# Reshaping a minibinder against a bacterial ACT domain protein

The target, a bacterial ACT domain-containing protein: MAKQLNIFIENRPGRLKSITGILSEAGLNIHAFTIQDRGDFGLIKLIVDKPKEAYLALADRGFACALKDIVAISIDDRPGNLLKLTTLLYDHQINVIDAYGFVIEPSKRGICCLEVENLKNHPNIDQLIQQEGFTILEDEKLYEI

The starting design, a 63-residue minibinder: MSELEKLAQKVVDIAKIIYGNGDESEENYKELYKRLRELMDAYVESGEDYEDDIFEILEKVKR

Predicted starting complex, target first:
Amino acid sequence: MAKQLNIFIENRPGRLKSITGILSEAGLNIHAFTIQDRGDFGLIKLIVDKPKEAYLALADRGFACALKDIVAISIDDRPGNLLKLTTLLYDHQINVIDAYGFVIEPSKRGICCLEVENLKNHPNIDQLIQQEGFTILEDEKLYEI
Amino acid sequence: MSELEKLAQKVVDIAKIIYGNGDESEENYKELYKRLRELMDAYVESGEDYEDDIFEILEKVKR
Repeated sequence: MAKQLNIFIENRPGRLKSITGILSEAGLNIHAFTIQDRGDFGLIKLIVDKPKEAYLALADRGFACALKDIVAISIDDRPGNLLKLTTLLYDHQINVIDAYGFVIEPSKRGICCLEVENLKNHPNIDQLIQQEGFTILEDEKLYEI
Repeated sequence: MSELEKLAQKVVDIAKIIYGNGDESEENYKELYKRLRELMDAYVESGEDYEDDIFEILEKVKR
């Protein structure tokens, strides 16, 4: 399983600047992020190169953060592969809370990061995905991009 | 009131001081972060999916 860093924030200017500054001072790279604004509060979701170190750096500064298990999948960047993945998830009743992707080799390979609802209830999800010909990315390989 | 609801109420209480009353001191923001951290930690320890639940419980106690 890969780790996503979740940060709960208040909606005040400069929060993202503070977070990225702390990570930069710690020598940590952000590979991907998304922000969910929920009114008075929001949630920042980060993929970083050293998630434990990022967690500690932010927690030591008083941020409300946690590491969450996610499924990171290497997908050939061609038509139909995303439909194949989404069909697999539907057929096994796997609900995705959030998803984001990025290209690492244009026209060849991309990465899809899935936040799965009640992931602990899907202990075979890696095997199911691999049986369809997808590659699961572990912490070490996801963070080398 | 559940333990999670009590923690959520503390977050709402300090948020009302900051955003409702306009008392934006750094001490009040530090209190807000402390209470958010406590709520998040309690959800994580519960083993529940916490993202939507945190926001829902904050709305429940806000009224």

The site is a surface of β-strands and neighbouring loops. It displays the target's nonpolar F8, F41, L43, A64 and A66, with charged residues such as E10, R38, D40, K45 and K68 around them. The three-helix binder meets it mainly through helices 2 and 3.

All structures and binding changes here come from computer prediction, with nothing measured at the bench. Each variant is built on and compared with the working design, the best one so far.

## F55→E

Replacing F55 with glutamate is predicted to weaken binding. From helix 3, the phenylalanine rests against target F8, R38, F41, G42 and L43, whereas the variant has no reliable placement. Although glutamate could pair with R38, a charge is probably a poor substitute for a ring on this largely nonpolar patch.

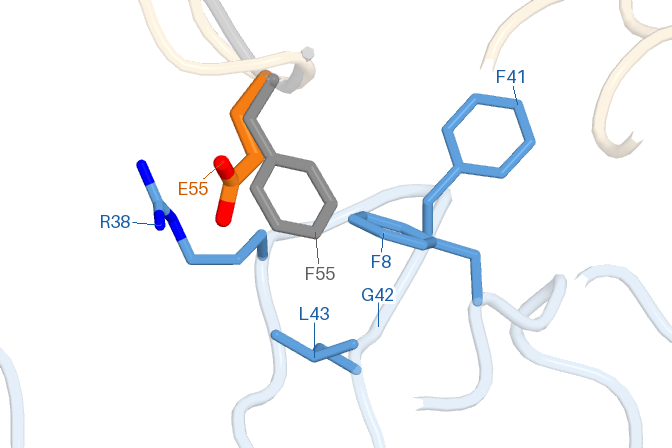
F55→E overlaid on the earlier pose near target F8, R38, F41 and L43, with the old side chain gray, the new one orange and target residues blue. Each close-up shows one of several predicted models, with close polar atoms joined by dashes; the description keeps to bonds found in a majority of the models.

## V11→M/V44→M/D49→H

The modelled interaction gets weaker with these replacements. Beforehand, V11 touches target F41, V44 grazes target A66, and the loop residue D49 forms a salt bridge with target K68. Histidine lacks the negative charge for that bridge, but the variant's pose is uncertain and the added bulk of either methionine could also matter.

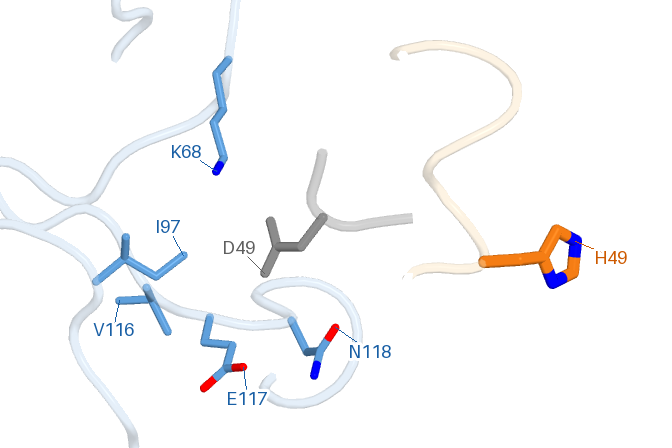
D49→H overlaid on the earlier pose near target K68, E117 and N118.

## L58→R

Arginine at position 58 is predicted to be deleterious. The original leucine on helix 3 lies against target F41, and the variant cannot be placed with confidence. A long, charged side chain likely makes a poorer partner for that ring than a compact hydrocarbon.

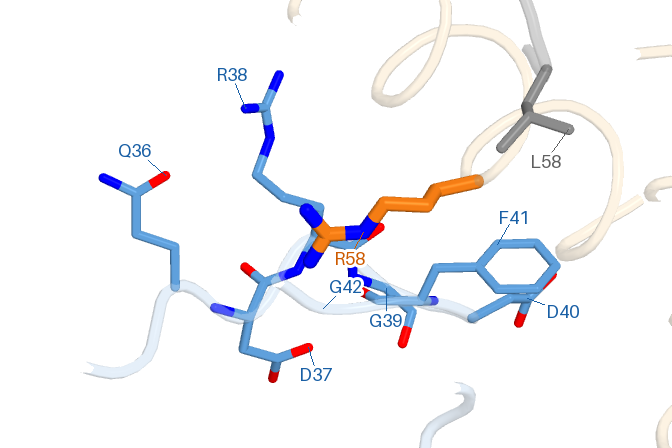
L58→R overlaid on the earlier pose near target R38, D40 and F41.

## Y29→Q/D49→L/E51→N

This variant is predicted to bind more weakly. In the working design, Y29 contacts target E10 and R12, while D49 and E51 form salt bridges with target K68, and E51 also with K45. Removing both acids plausibly leaves those lysines without partners, though the new pose is unreliable and no replacement is tested alone.

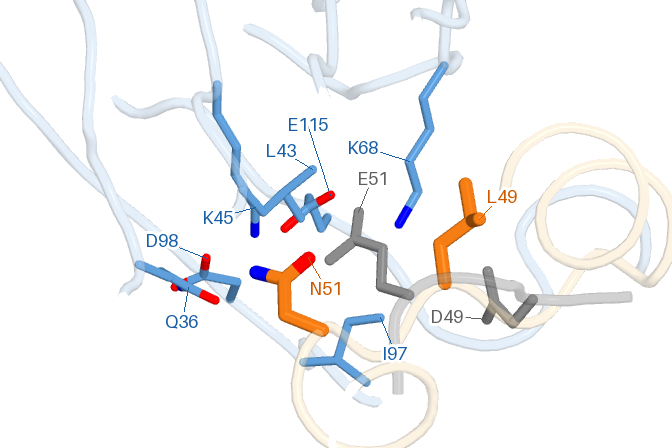
D49→L and E51→N beside target L43, K45, K68 and E115.

## G47→A

Adding a methyl group at position 47 weakens the modelled interaction. G47 sits in the loop after helix 2, where its backbone hydrogen-bonds to target K120. Glycine can adopt backbone angles that strain alanine, so the loop may be disturbed, but the variant's pose is too uncertain to confirm this.

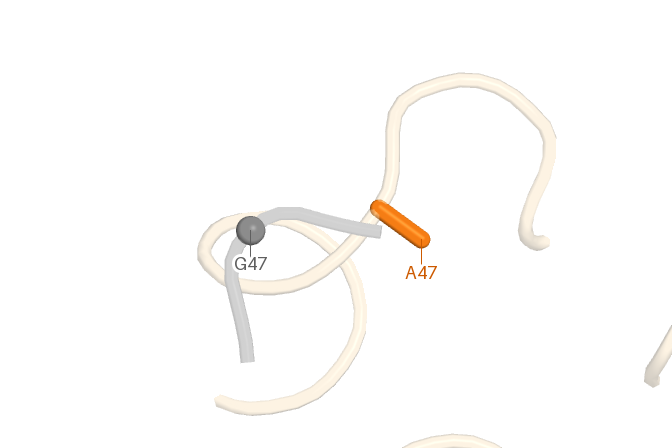
G47→A, with no target residue close enough to be drawn.

## F55→M

With methionine at position 55, the design is predicted to bind more weakly. Methionine keeps the side chain nonpolar, yet no dependable pose emerges. Together with the glutamate result, this suggests that the patch around target F8, F41 and L43 needs the broad, rigid face of a ring as well as hydrophobicity.

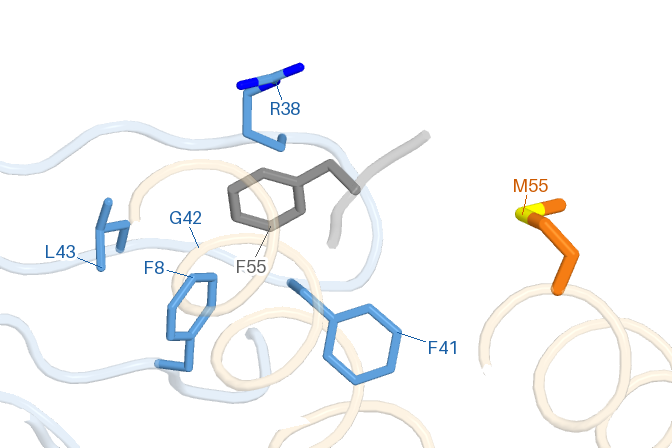
F55→M overlaid on the earlier pose among target F8, R38, F41, G42 and L43.

## V11→R

This helix 1 replacement is predicted to be deleterious. Valine makes a nonpolar contact with target F41, while the arginine variant has no well-defined position on the target. Arginine may be too long and polar for a spot that a small branched side chain fills.

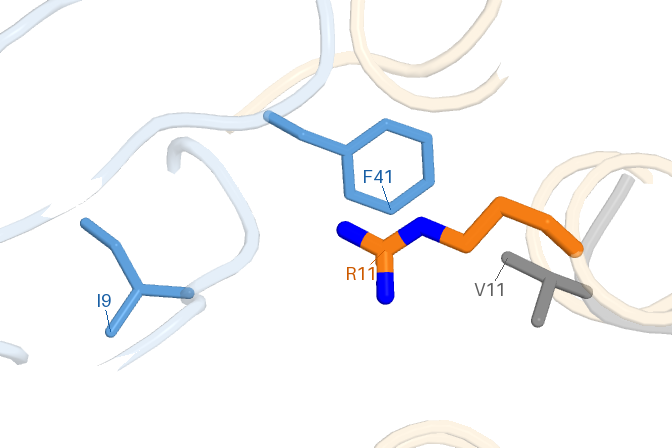
V11→R overlaid on the earlier pose near target I9 and F41.

## K6→R

The modelled interaction gets stronger, and K6→R enters the working design. Neither side chain at this helix 1 position keeps a consistent contact with the target. Elsewhere, binder E24 gains a salt bridge with target R12, binder L36 reaches target I9, and the G47 hydrogen bond to target K120 disappears. The effect appears indirect, and the contacts do not reveal its cause.

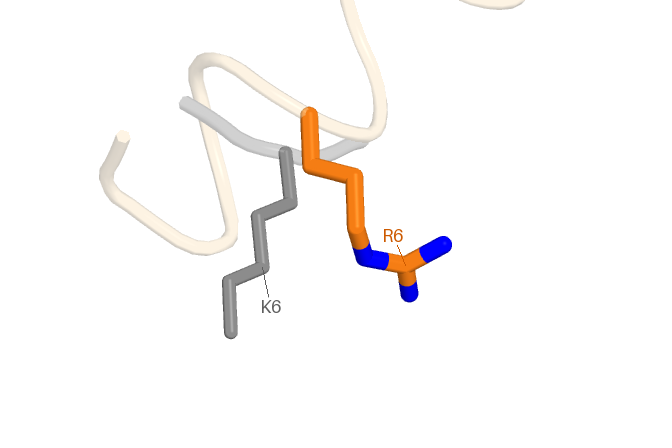
K6→R, with no target residue within drawing range.

## L32→I/M40→D/V44→A

These helix 2 replacements are predicted to weaken binding sharply. Before the change, L32 touches target E10, V44 brushes target A66, and M40 stretches across target N6, F8, A64, C65 and A66. The variant has no trustworthy pose. A short, charged aspartate on M40's mostly nonpolar patch is the likeliest culprit, although its effect is not isolated.

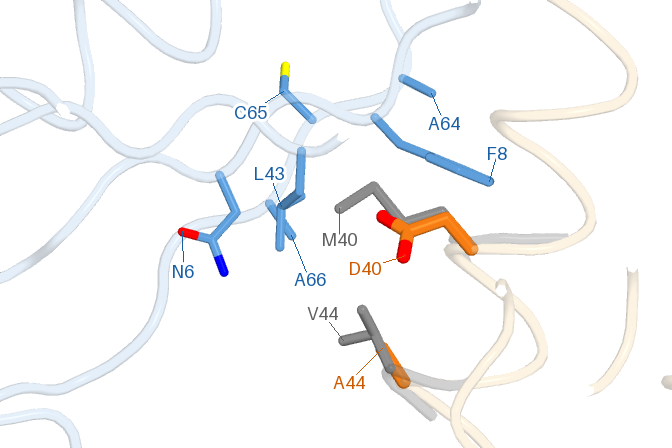
M40→D and V44→A overlaid on the earlier pose near target N6, F8, A64 and A66.

## V11→A

Trimming V11 to alanine makes the modelled interaction weaker. Valine reaches target F41, but the variant's placement is uncertain. With methionine, arginine and alanine all appearing in weaker variants, valine's size and shape may matter, either against the target or within the binder's own fold.

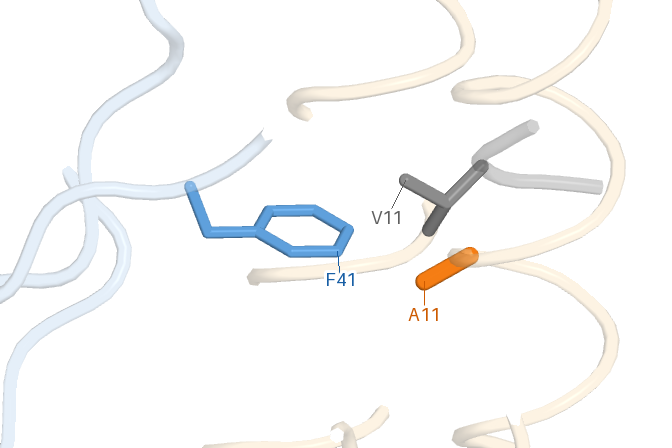
V11→A beside target F41.

## Y50→F

Removing this hydroxyl on helix 3 is predicted to be beneficial, and the replacement is kept. Tyrosine hydrogen-bonds to target N6, whereas phenylalanine nestles against N6 and L43. A purely nonpolar ring may settle better here, enough to outweigh the lost bond.

Other contacts shift too. Binder Y19 moves from target E10 to F41, binder Y33 meets target F8, and binder D41 hydrogen-bonds to target Y55. Binder V11 loses target F41, and binder E24 loses target R12.

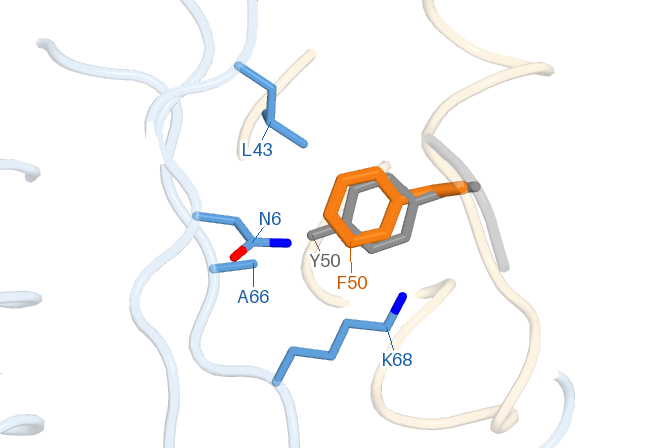
Y50→F beside target N6, L43, A66 and K68.

## Y29→K/D41→N

This pair on helix 2 is predicted to bind much more tightly and joins the working design. Y29 only skims target E10, while K29 forms a salt bridge with it, despite the like charge of target R12 nearby.

N41 retains the hydrogen bond to target Y55, adds one to the backbone of target C65 and contacts A66. Unlike aspartate, asparagine can donate hydrogen bonds as well as accept them, which may suit this strand. The gain cannot be assigned to either replacement alone.

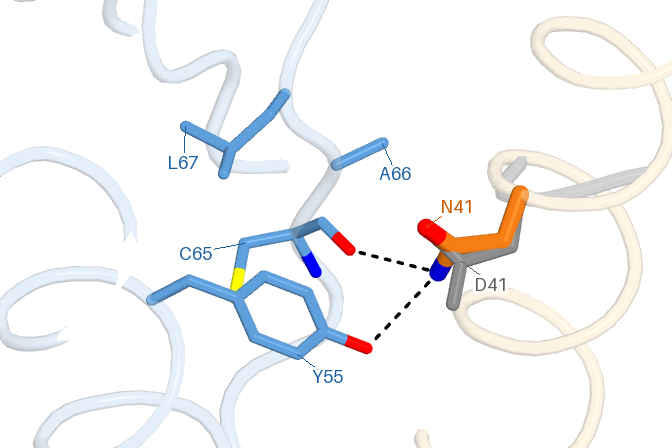
D41→N beside target Y55, C65, A66 and L67.

## R37→A

Alanine at position 37 is predicted to be neutral, so the working design keeps arginine. From helix 2, R37 lies along target A59 and A64 and hydrogen-bonds to the backbone of F63. Alanine retains only the A64 contact, and binder Y33 loses some contact with target E10. The arginine's extra reach apparently contributes little overall.

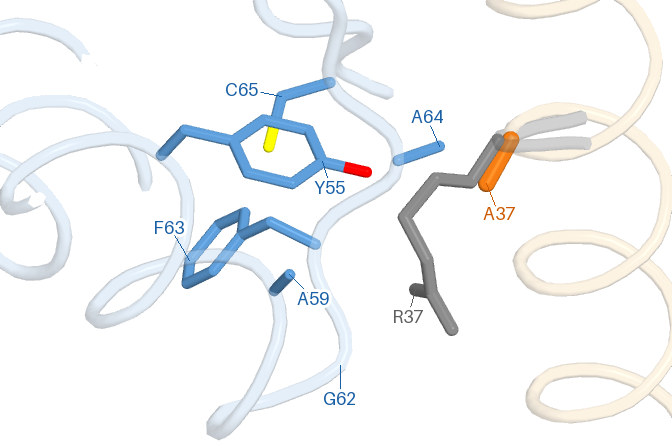
R37→A near target A59, F63 and A64.

## L32→F/R37→A/K62→L

The modelled interaction gets far weaker with this combination. Position 32 has no lasting target contact before or after, and A37 again touches only target A64. In the binder's tail, L62 still meets target F41 but gives up lysine's salt bridge with D40. Binder E48 also loses its bridge to target K120, while binder L36 gains target A64.

Since R37→A is predicted to be neutral alone, the lost charge at position 62 is a reasonable suspect, though the replacements may interact.

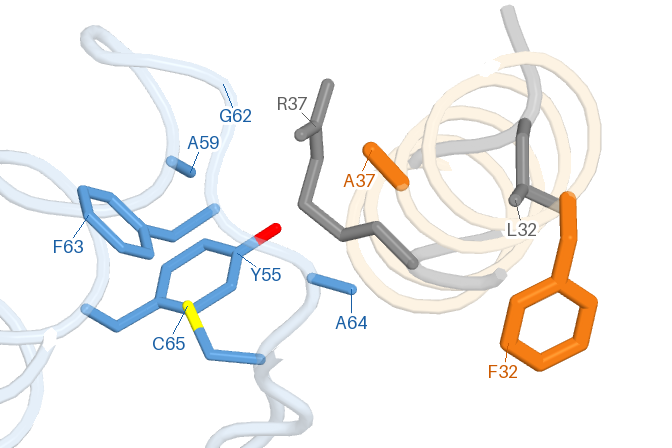
L32→F and R37→A, with target A59, F63 and A64 among the residues drawn.

## Y33→L/L58→F

This variant is predicted to bind much more weakly, and its pose is unreliable. In the working design, Y33 touches target F8 and hydrogen-bonds to E10, while L58 sits against target F8 and F41. Leucine cannot make tyrosine's hydrogen bond, and phenylalanine may crowd the target's rings. Either or both could be responsible.

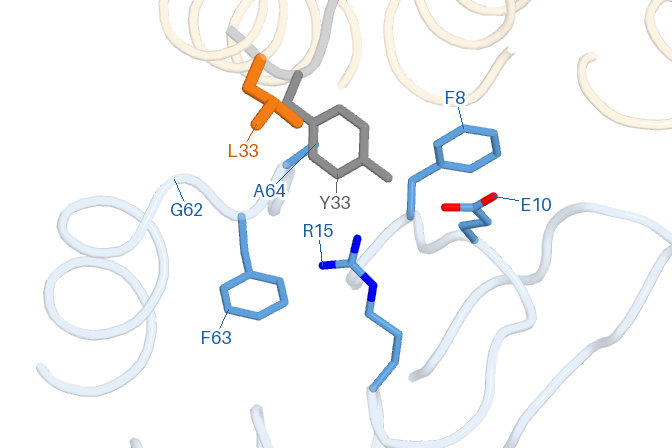
Y33→L near target F8, E10, R15 and A64.

## F55→N/E59→D

A large loss of binding is predicted for these helix 3 replacements. F55 covers target R38, F41, G42 and L43, and E59 forms a salt bridge with R38. The variant cannot be positioned reliably. Losing the ring fits the earlier results at position 55, but the shorter aspartate may also struggle to reach R38.

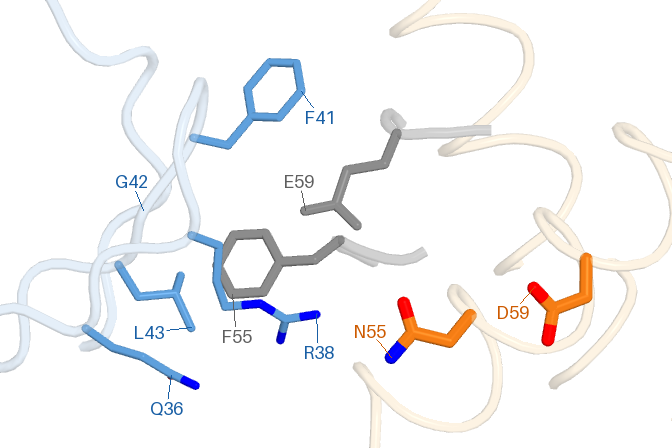
F55→N and E59→D overlaid on the earlier pose near target R38, F41 and L43.

## E24→R/S25→T/L32→F

The design is predicted to bind more tightly, and all three replacements are kept. Loop positions 24 and 25 make no persistent target contact before or after. F32, unlike the leucine it replaces, reaches target F41. Binder Y33 shifts from target F8 to F41, and binder L36 and R37 gain target A64 and C65, respectively. Binder Y19 leaves target F41, and the K29 salt bridge disappears.

Aromatic contact with F41 is a plausible benefit. However, L32→F also appears in a much weaker variant where it misses the target, so its value may depend on the accompanying replacements.

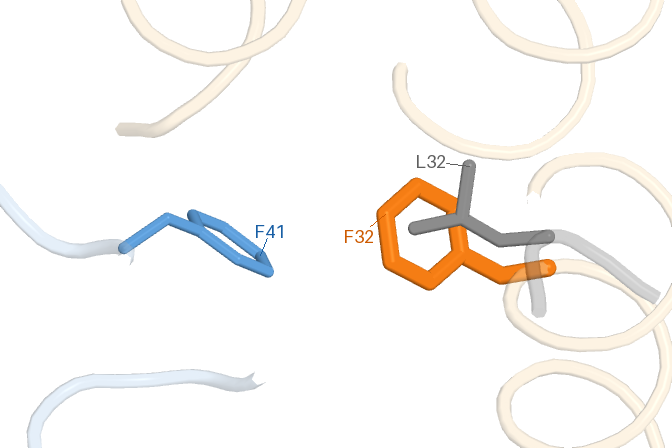
L32→F beside target F41.

## What this target wants from a binder

The best design overall carries K6→R/E24→R/S25→T/Y29→K/L32→F/D41→N/Y50→F: MSELERLAQKVVDIAKIIYGNGDRTEENKKEFYKRLRELMNAYVESGEDFEDDIFEILEKVKR

It is predicted to bind much more tightly than the starting design, with a confidently modelled interface.

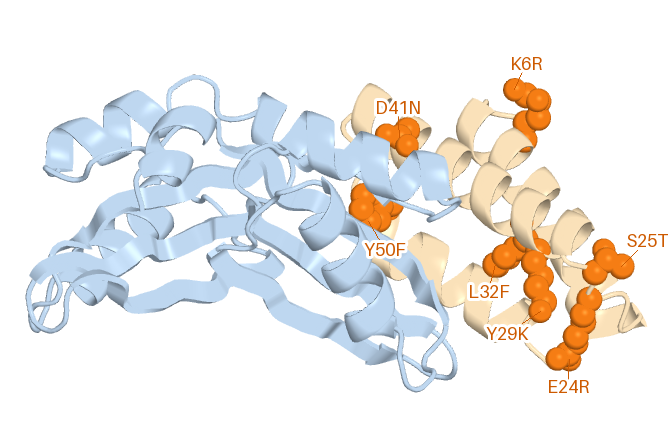
The final complex, with the target pale blue, the binder pale orange and side chains that differ from the start shown as orange spheres.

The predictions favor a nonpolar centre over target F8, F41, L43 and A64, supplied by binder F32, Y33, L36, M40, F50, I54, F55 and L58. The clearest preferences are phenylalanine at position 55, phenylalanine over tyrosine at 50, and leucine over arginine at 58. Combined replacements also support a long nonpolar side chain at 40 and tyrosine at 33.

Around that centre, the favored design matches polar groups. Binder N41 hydrogen-bonds to target Y55 and the C65 backbone. Binder D49 and E51 pair with target K68 and K45, binder D52 and E59 with target R38, and binder K62 with target E10 and D40. Position 37 tolerates alanine despite arginine's broad contacts.

The predictions argue against putting charges into the nonpolar centre, losing the ring at 55, or replacing binder V11 or G47. Variants that remove the charges at 49, 51 or 62 also fare worse, though always alongside other replacements.